The target was cytochrome c oxidase assembly factor 5 from Platyhelminthes.

Target sequence: MFDSKYRGICEDQKVELLLCLIKSDCCQKLRKIPRDCLKEENFPRECTIARHNFDRCRAEILDKRTRLRGKRFESD

Starting nanobody, numbered sequentially along the chain: EVQLVESGGGLVKPGGSLRLSCAASGFTFTDFLMAWFRQAPGKEREFVSAISYSGNPAYADSVKGRFTISRDNAKNSLYLQMNSLRAEDTAVYYCAAIGVADRNLGYMYWGQGTLVTVSS

A model of the two together, with the target as the first chain:
Amino acid sequence: MFDSKYRGICEDQKVELLLCLIKSDCCQKLRKIPRDCLKEENFPRECTIARHNFDRCRAEILDKRTRLRGKRFESD
Amino acid sequence: EVQLVESGGGLVKPGGSLRLSCAASGFTFTDFLMAWFRQAPGKEREFVSAISYSGNPAYADSVKGRFTISRDNAKNSLYLQMNSLRAEDTAVYYCAAIGVADRNLGYMYWGQGTLVTVSS
């Protein structure tokens, strides 16, 4: 149910992280794409709060799924 | 495959208006944060505006109140209404798409650009 709902989960946090990345020197000066800037070696320090907020939101959703099924799945 | 095609650029006098369009194809449009960037000659490319699939916009400080970003998800199109244009707005404007779905998170695609010249 709701493939588009899962696309929208944590949308605010995800969008804020992506906006931070595209404004950062990683994307602007080094000309990397945001996916490359998410890697630890490239991650802009100014985006740490946005990343934390996204990771927390995602972790809460995964925890709900795990408790309901009694199994854990890593990717989501 | 993936295409972003900008249009609507041109020559306009200071204080004038232009509306840029970007036609997107080759991907699921609603999986992407859509954005405009610009690059003036001899300068670094800079962020102008972005809009999420749900219509939540963001703007660079230099364009707030003068530019309005919008998207039409049914037409796979992105727009930038530029009002009160100034000489410093002269640049090549690029459409960009940034993936927000888990499988394409952070992937990015660029258009070829459309030239906007603001000159008296």

Every structure and effect on binding described here was predicted computationally, not measured.

## Candidate 1: positions 100 and 104

The CDR3 pair p.Val100Pro + p.Asn104Asp ranked below the starting nanobody, which remained the working design. Val100 had rested against target Leu18 and made a backbone hydrogen bond to target Lys14, and proline kept neither contact. Asp104 formed a salt bridge with target Arg35, but the binder shifted and its Asp102 lost a bridge to target Lys14. Proline's rigid backbone may have distorted the loop.

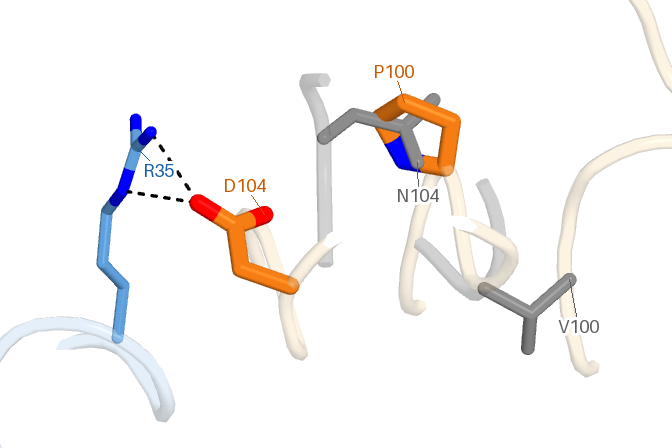
Close-up of p.Val100Pro + p.Asn104Asp with target Arg35, showing old side chains in gray, new ones in orange and target residues in blue. Throughout, dashed lines are the polar contacts of just the one model drawn; the text goes by what most predictions agree on, which may be fewer bonds.

## Candidate 2: position 106

With p.Gly106Trp, predicted binding was far weaker. This CDR3 glycine had hydrogen-bonded to target Arg35, backbone to backbone, and the mutant could not be placed reliably. Such a close approach probably left no room for tryptophan.

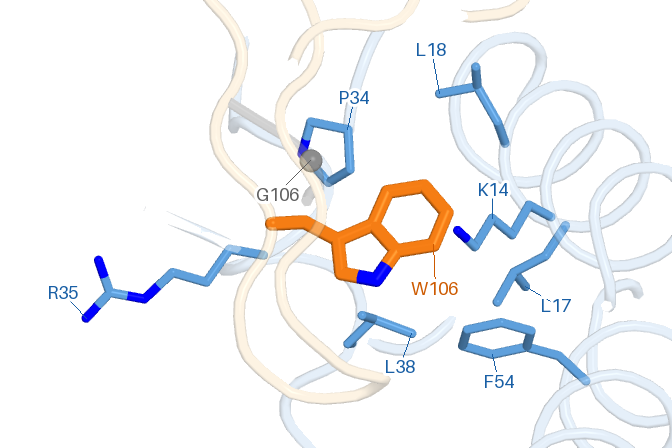
p.Gly106Trp with target Leu18, Pro34, Arg35 and Leu38.

## Candidate 3: positions 99 and 106

The combination p.Gly99Ala + p.Gly106Met scored far below the working design. In CDR3, Gly99 had only grazed target Leu18, while Gly106 held the backbone of target Arg35. No convincing complex emerged, perhaps because replacing glycines added bulk and restricted the loop's shape.

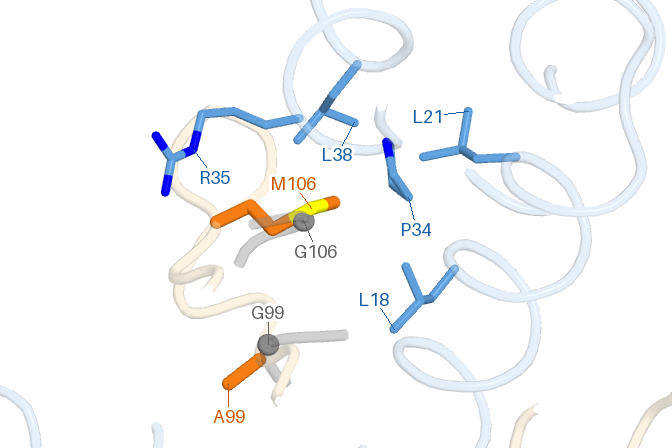
p.Gly99Ala + p.Gly106Met with target Leu18, Pro34 and Arg35.

## Candidate 4: positions 106 and 107

Together, p.Gly106Asp + p.Tyr107Asp were predicted to weaken binding. Asp106 lay against target Ile33 and Arg35, replacing glycine's backbone bond to that arginine with a salt bridge. Asp107 lost tyrosine's packing on the same arginine and found no stable partner. The new charge pair apparently did not repay these losses.

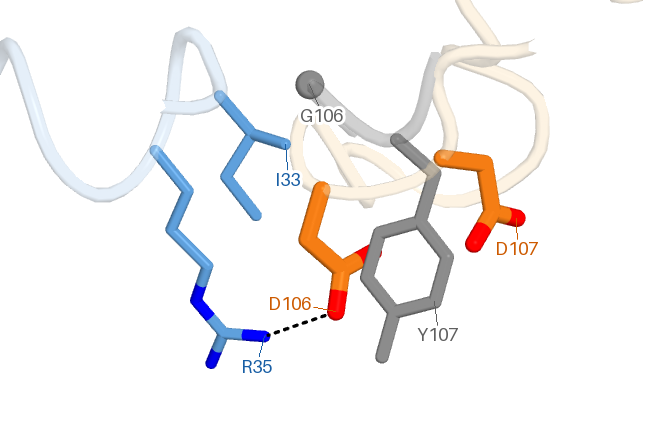
p.Gly106Asp + p.Tyr107Asp with target Ile33 and Arg35.

## Candidate 5: position 100

The mutation p.Val100Ile left the ranking essentially unchanged and was not kept. Isoleucine preserved valine's contacts with target Lys14 and Leu18, and its longer side chain also reached target Arg7 and Val15. The extra contact brought no evident benefit, suggesting that valine already filled this site adequately.

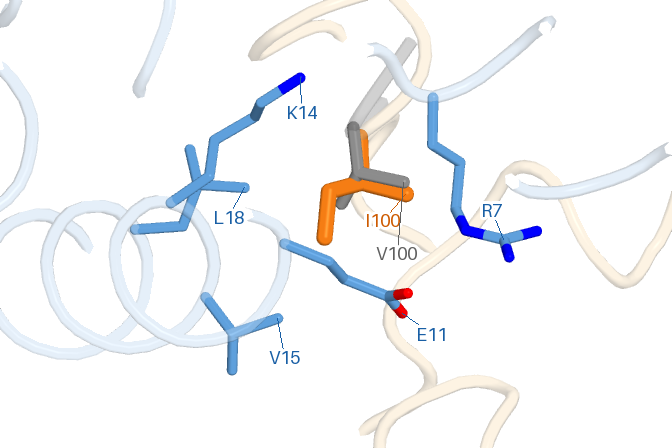
p.Val100Ile with target Arg7, Lys14, Val15 and Leu18.

## Candidate 6: position 107

The p.Tyr107Arg candidate scored about level with the working design. Like tyrosine, the new arginine leaned on target Arg35, although this brought like charges together, and binder Leu105 lost its backbone bond to that residue. Retained packing and a new hydrogen bond from binder Thr30 to target Arg7 may have offset the cost.

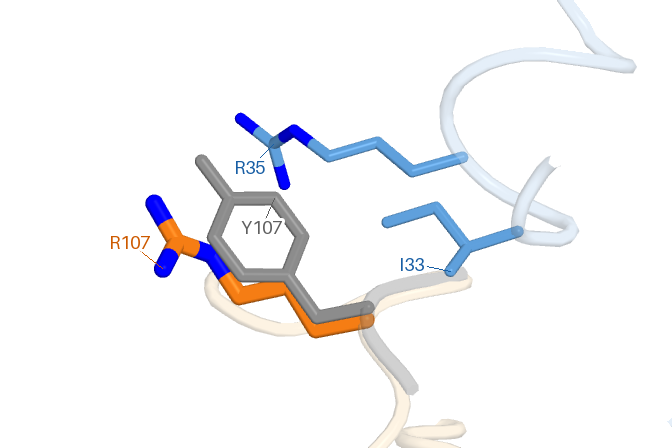
p.Tyr107Arg with target Ile33 and Arg35.

## Candidate 7: positions 53 and 107

Predicted binding hardly moved with p.Tyr53Trp + p.Tyr107Arg, and neither was retained. In CDR2, Trp53 covered target Glu11 and Val15, whereas tyrosine had met target Arg7. Arg107 again sat beside target Arg35. Binder Ser52 gained a hydrogen bond to target Glu11 while binder Asp102 lost its salt bridge, so gains and losses may have cancelled.

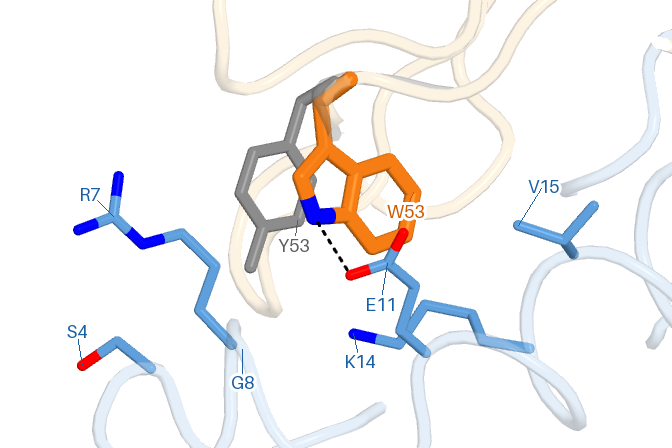
p.Tyr53Trp with target Arg7, Glu11 and Val15.

## Candidate 8: positions 105 and 108

The CDR3 pair p.Leu105Val + p.Met108Tyr ranked far lower. Leu105 had nestled among target Lys14, Leu18 and Leu38, and Met108 against target Ile33 and Pro34. The mutant had no dependable binding geometry. Valine may have been too short or tyrosine too bulky, but their effects were not separated.

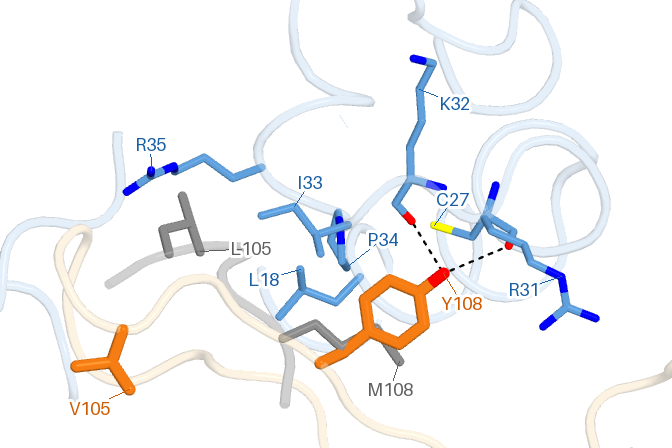
p.Leu105Val + p.Met108Tyr with target Leu18, Ile33, Pro34 and Arg35.

## Candidate 9: position 106

On its own, p.Gly106Ala was predicted to weaken binding greatly. With just a methyl group added where the binder met the backbone of target Arg35, the complex could no longer be modelled with confidence. The position probably needed glycine's minimal size or its unusual backbone angles.

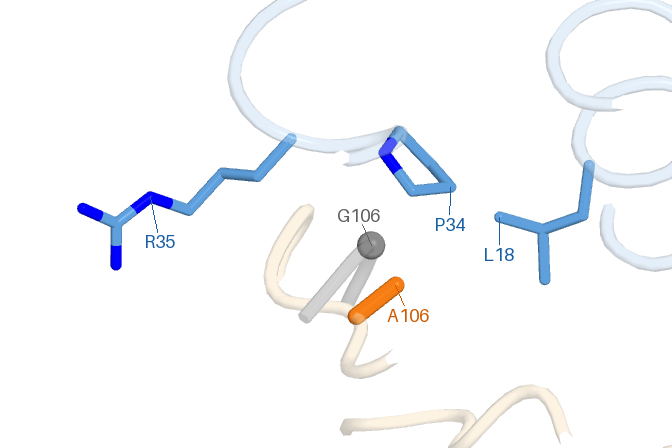
p.Gly106Ala with target Leu18, Pro34 and Arg35.

## Candidate 10: position 107

The single mutation p.Tyr107Asp scored above the working design and was carried forward. Aspartate turned packing against target Arg35 into a salt bridge, a plausible source of the gain, and binder Val100 picked up target Val15. By comparison, the setback in candidate 4 appeared to stem from Asp106, which had engaged that arginine in place of Asp107.

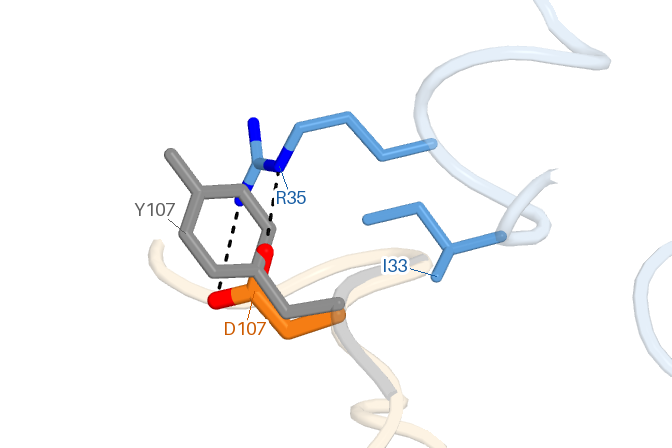
p.Tyr107Asp with target Ile33 and Arg35.

## Candidate 11: positions 102 and 105

Predicted binding was stronger with p.Asp102Arg + p.Leu105Phe, and both joined the working design. Arg102 gave up the salt bridge to target Lys14 without a lasting replacement. Phe105 occupied leucine's site among target Lys14, Leu18 and Leu38 and made a backbone hydrogen bond to target Arg35. The larger ring may have filled this largely nonpolar site better, although neither mutation was tested alone.

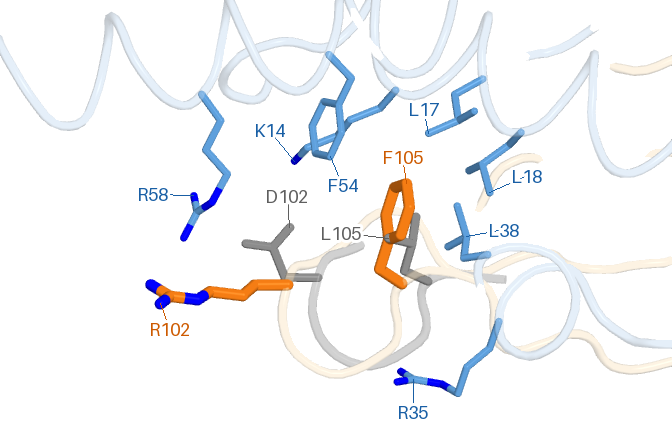
p.Asp102Arg + p.Leu105Phe with target Lys14, Leu18, Arg35 and Leu38.

## Candidate 12: position 102

The p.Arg102Gln candidate ranked alongside the new working design and was set aside. Neither side chain held a consistent contact with the target, so the positive charge here appeared dispensable.

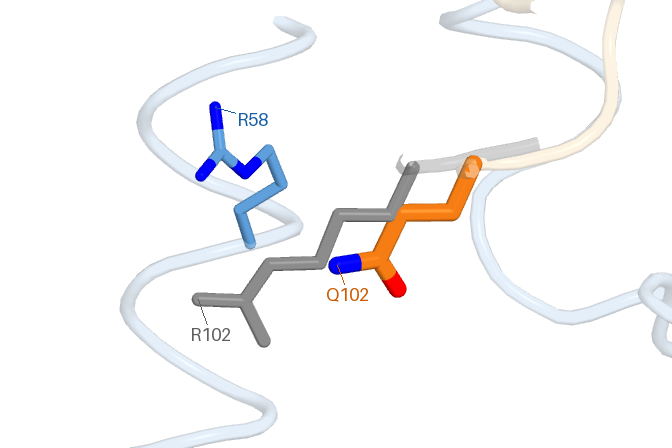
p.Arg102Gln with target Arg58.

## Candidate 13: positions 33 and 106

Combining p.Leu33Tyr + p.Gly106Asp made predicted binding far weaker. Leu33 in CDR1 had touched target Val15 and Leu18, and Gly106 the backbone of target Arg35. No trustworthy placement remained. Because Asp106 had still allowed one in candidate 4, crowding by tyrosine may have contributed, though the surrounding sequence also differed.

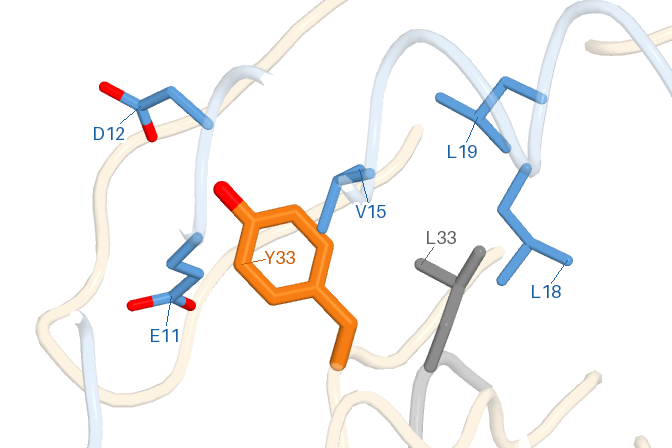
p.Leu33Tyr with target Val15, Leu18 and Leu19.

## Candidate 14: position 105

The mutation p.Phe105Ile scored below the working design. Isoleucine still touched target Lys14, but lost target Leu18 and Leu38 along with the backbone bond to target Arg35. Hydrophobicity alone seemed insufficient: a side chain that branches next to the backbone may fit this site poorly.

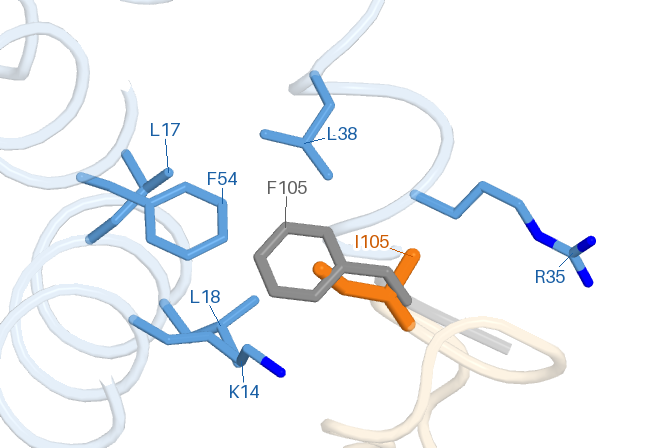
p.Phe105Ile with target Lys14, Leu18, Arg35 and Leu38.

## Candidate 15: positions 53 and 58

The CDR2 pair p.Tyr53Ser + p.Ala58Asp ranked higher and was adopted. Tyr53 had by then only brushed target Glu11, whereas serine hydrogen-bonded to it. Ala58 had scarcely reached target Leu19, whereas aspartate packed against it and formed a salt bridge with target Lys23. Either polar pairing could have helped, as could a new backbone bond between framework Phe47 and target Gln28. Binder Val100 meanwhile lost its bond to target Lys14.

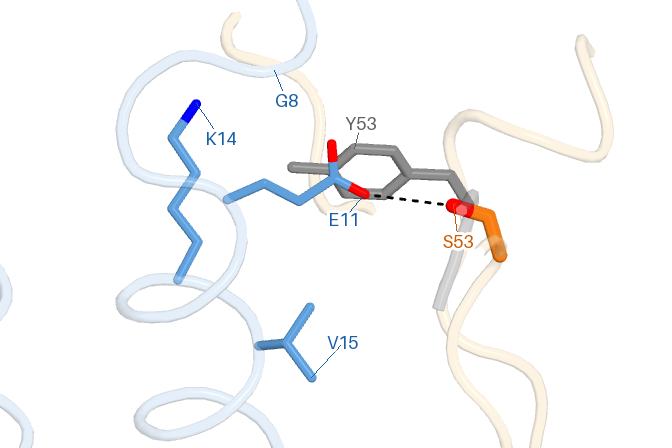
p.Tyr53Ser with target Glu11, Lys14 and Val15.

## Candidate 16: position 103

With p.Arg103Ser, predicted binding stayed much the same, and the working design stood. Both residues at this CDR3 position merely skimmed target Arg35, so shortening the side chain probably removed little of value.

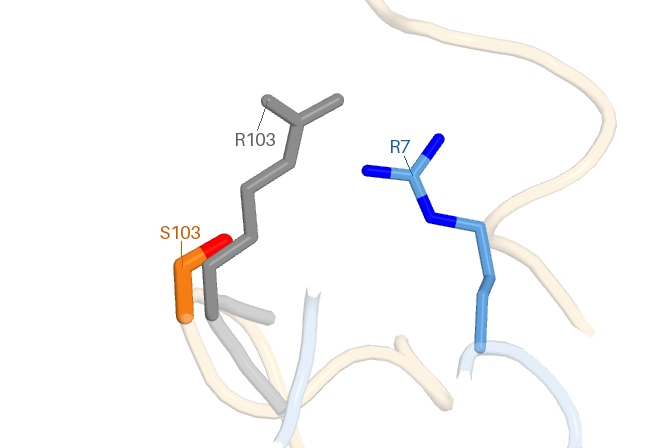
p.Arg103Ser with target Arg7.

## Candidate 17: positions 35 and 106

The candidate carrying p.Ala35Arg + p.Gly106Gln ranked far lower. Binder Ala35 in CDR1 had lain just within reach of target Ile22, a nonpolar neighbour unlikely to suit a long, charged arginine. No reliable complex was found, but losing the glycine that bonded to target Arg35 could have been enough to explain that.

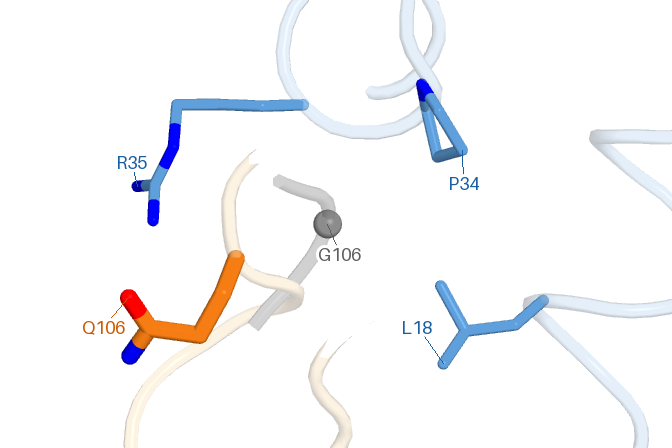
p.Gly106Gln with target Leu18, Pro34 and Arg35.

## Candidate 18: positions 50 and 107

The mutations p.Ala50Trp + p.Asp107Trp scored far below the working design. In CDR2, Trp50 extended alanine's marginal contact into packing on target Val15 and Leu19. Trp107 lay against target Ile33 and Arg35 but forfeited the salt bridge, and binder Phe47 lost target Ile22 and Gln28. The added bulk seemingly displaced more useful interactions.

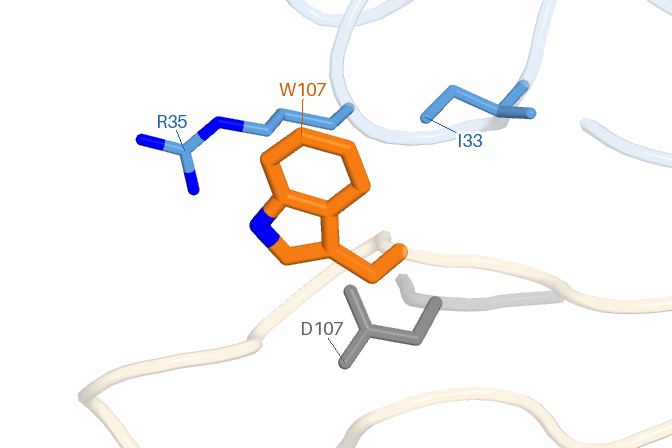
p.Asp107Trp with target Ile33 and Arg35.

## Candidate 19: positions 102 and 103

The charge reversals p.Arg102Asp + p.Arg103Glu made no appreciable difference to the ranking and were not kept. Asp102 restored the salt bridge to target Lys14, which arginine had hardly touched, while position 103 stayed at the fringe of target Arg35. The bridge may have added little because water competes well for charges at an interface's edge.

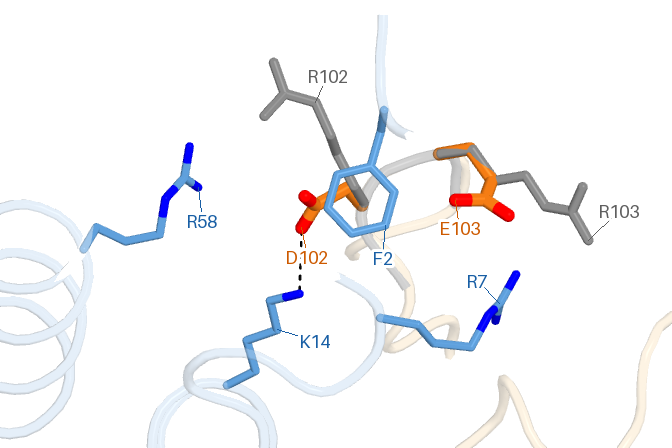
p.Arg102Asp + p.Arg103Glu with target Arg7, Lys14 and Arg58.

## The final design

Candidate 15 was the best overall, ranking far above the start with a confidently modelled interface. It carried p.Tyr53Ser + p.Ala58Asp + p.Asp102Arg + p.Leu105Phe + p.Tyr107Asp.

Final sequence: EVQLVESGGGLVKPGGSLRLSCAASGFTFTDFLMAWFRQAPGKEREFVSAISSSGNPDYADSVKGRFTISRDNAKNSLYLQMNSLRAEDTAVYYCAAIGVARRNFGDMYWGQGTLVTVSS

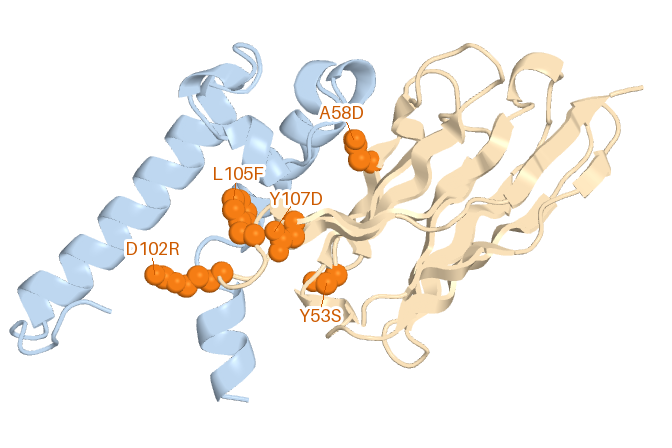
The whole final complex, with the target in pale blue, the binder in pale orange and side chains that differ from the start as orange spheres.

The predictions favored a binder that covered the target's helices with nonpolar side chains. Binder Ile98, Val100 and Phe105 surrounded target Leu18, binder Leu33 met target Leu19, and binder Phe37, Phe47 and Met108 gathered around target Ile22. Position 100 accepted valine or isoleucine, while position 105 did better with phenylalanine than isoleucine.

Around this core, they favored Gly106 against the backbone of target Arg35 and Asp107 opposite its charge. As a pair, Ser53 and Asp58 suited target Glu11 and Lys23, while binder positions 102 and 103 tolerated either charge. The clearest change to avoid was replacing Gly106, since every candidate that did so ranked lower. Proline at binder position 100 and large replacements at 33, 35, 50 or 108 were also suspect, as was tryptophan at 107, although each was tried only alongside another mutation.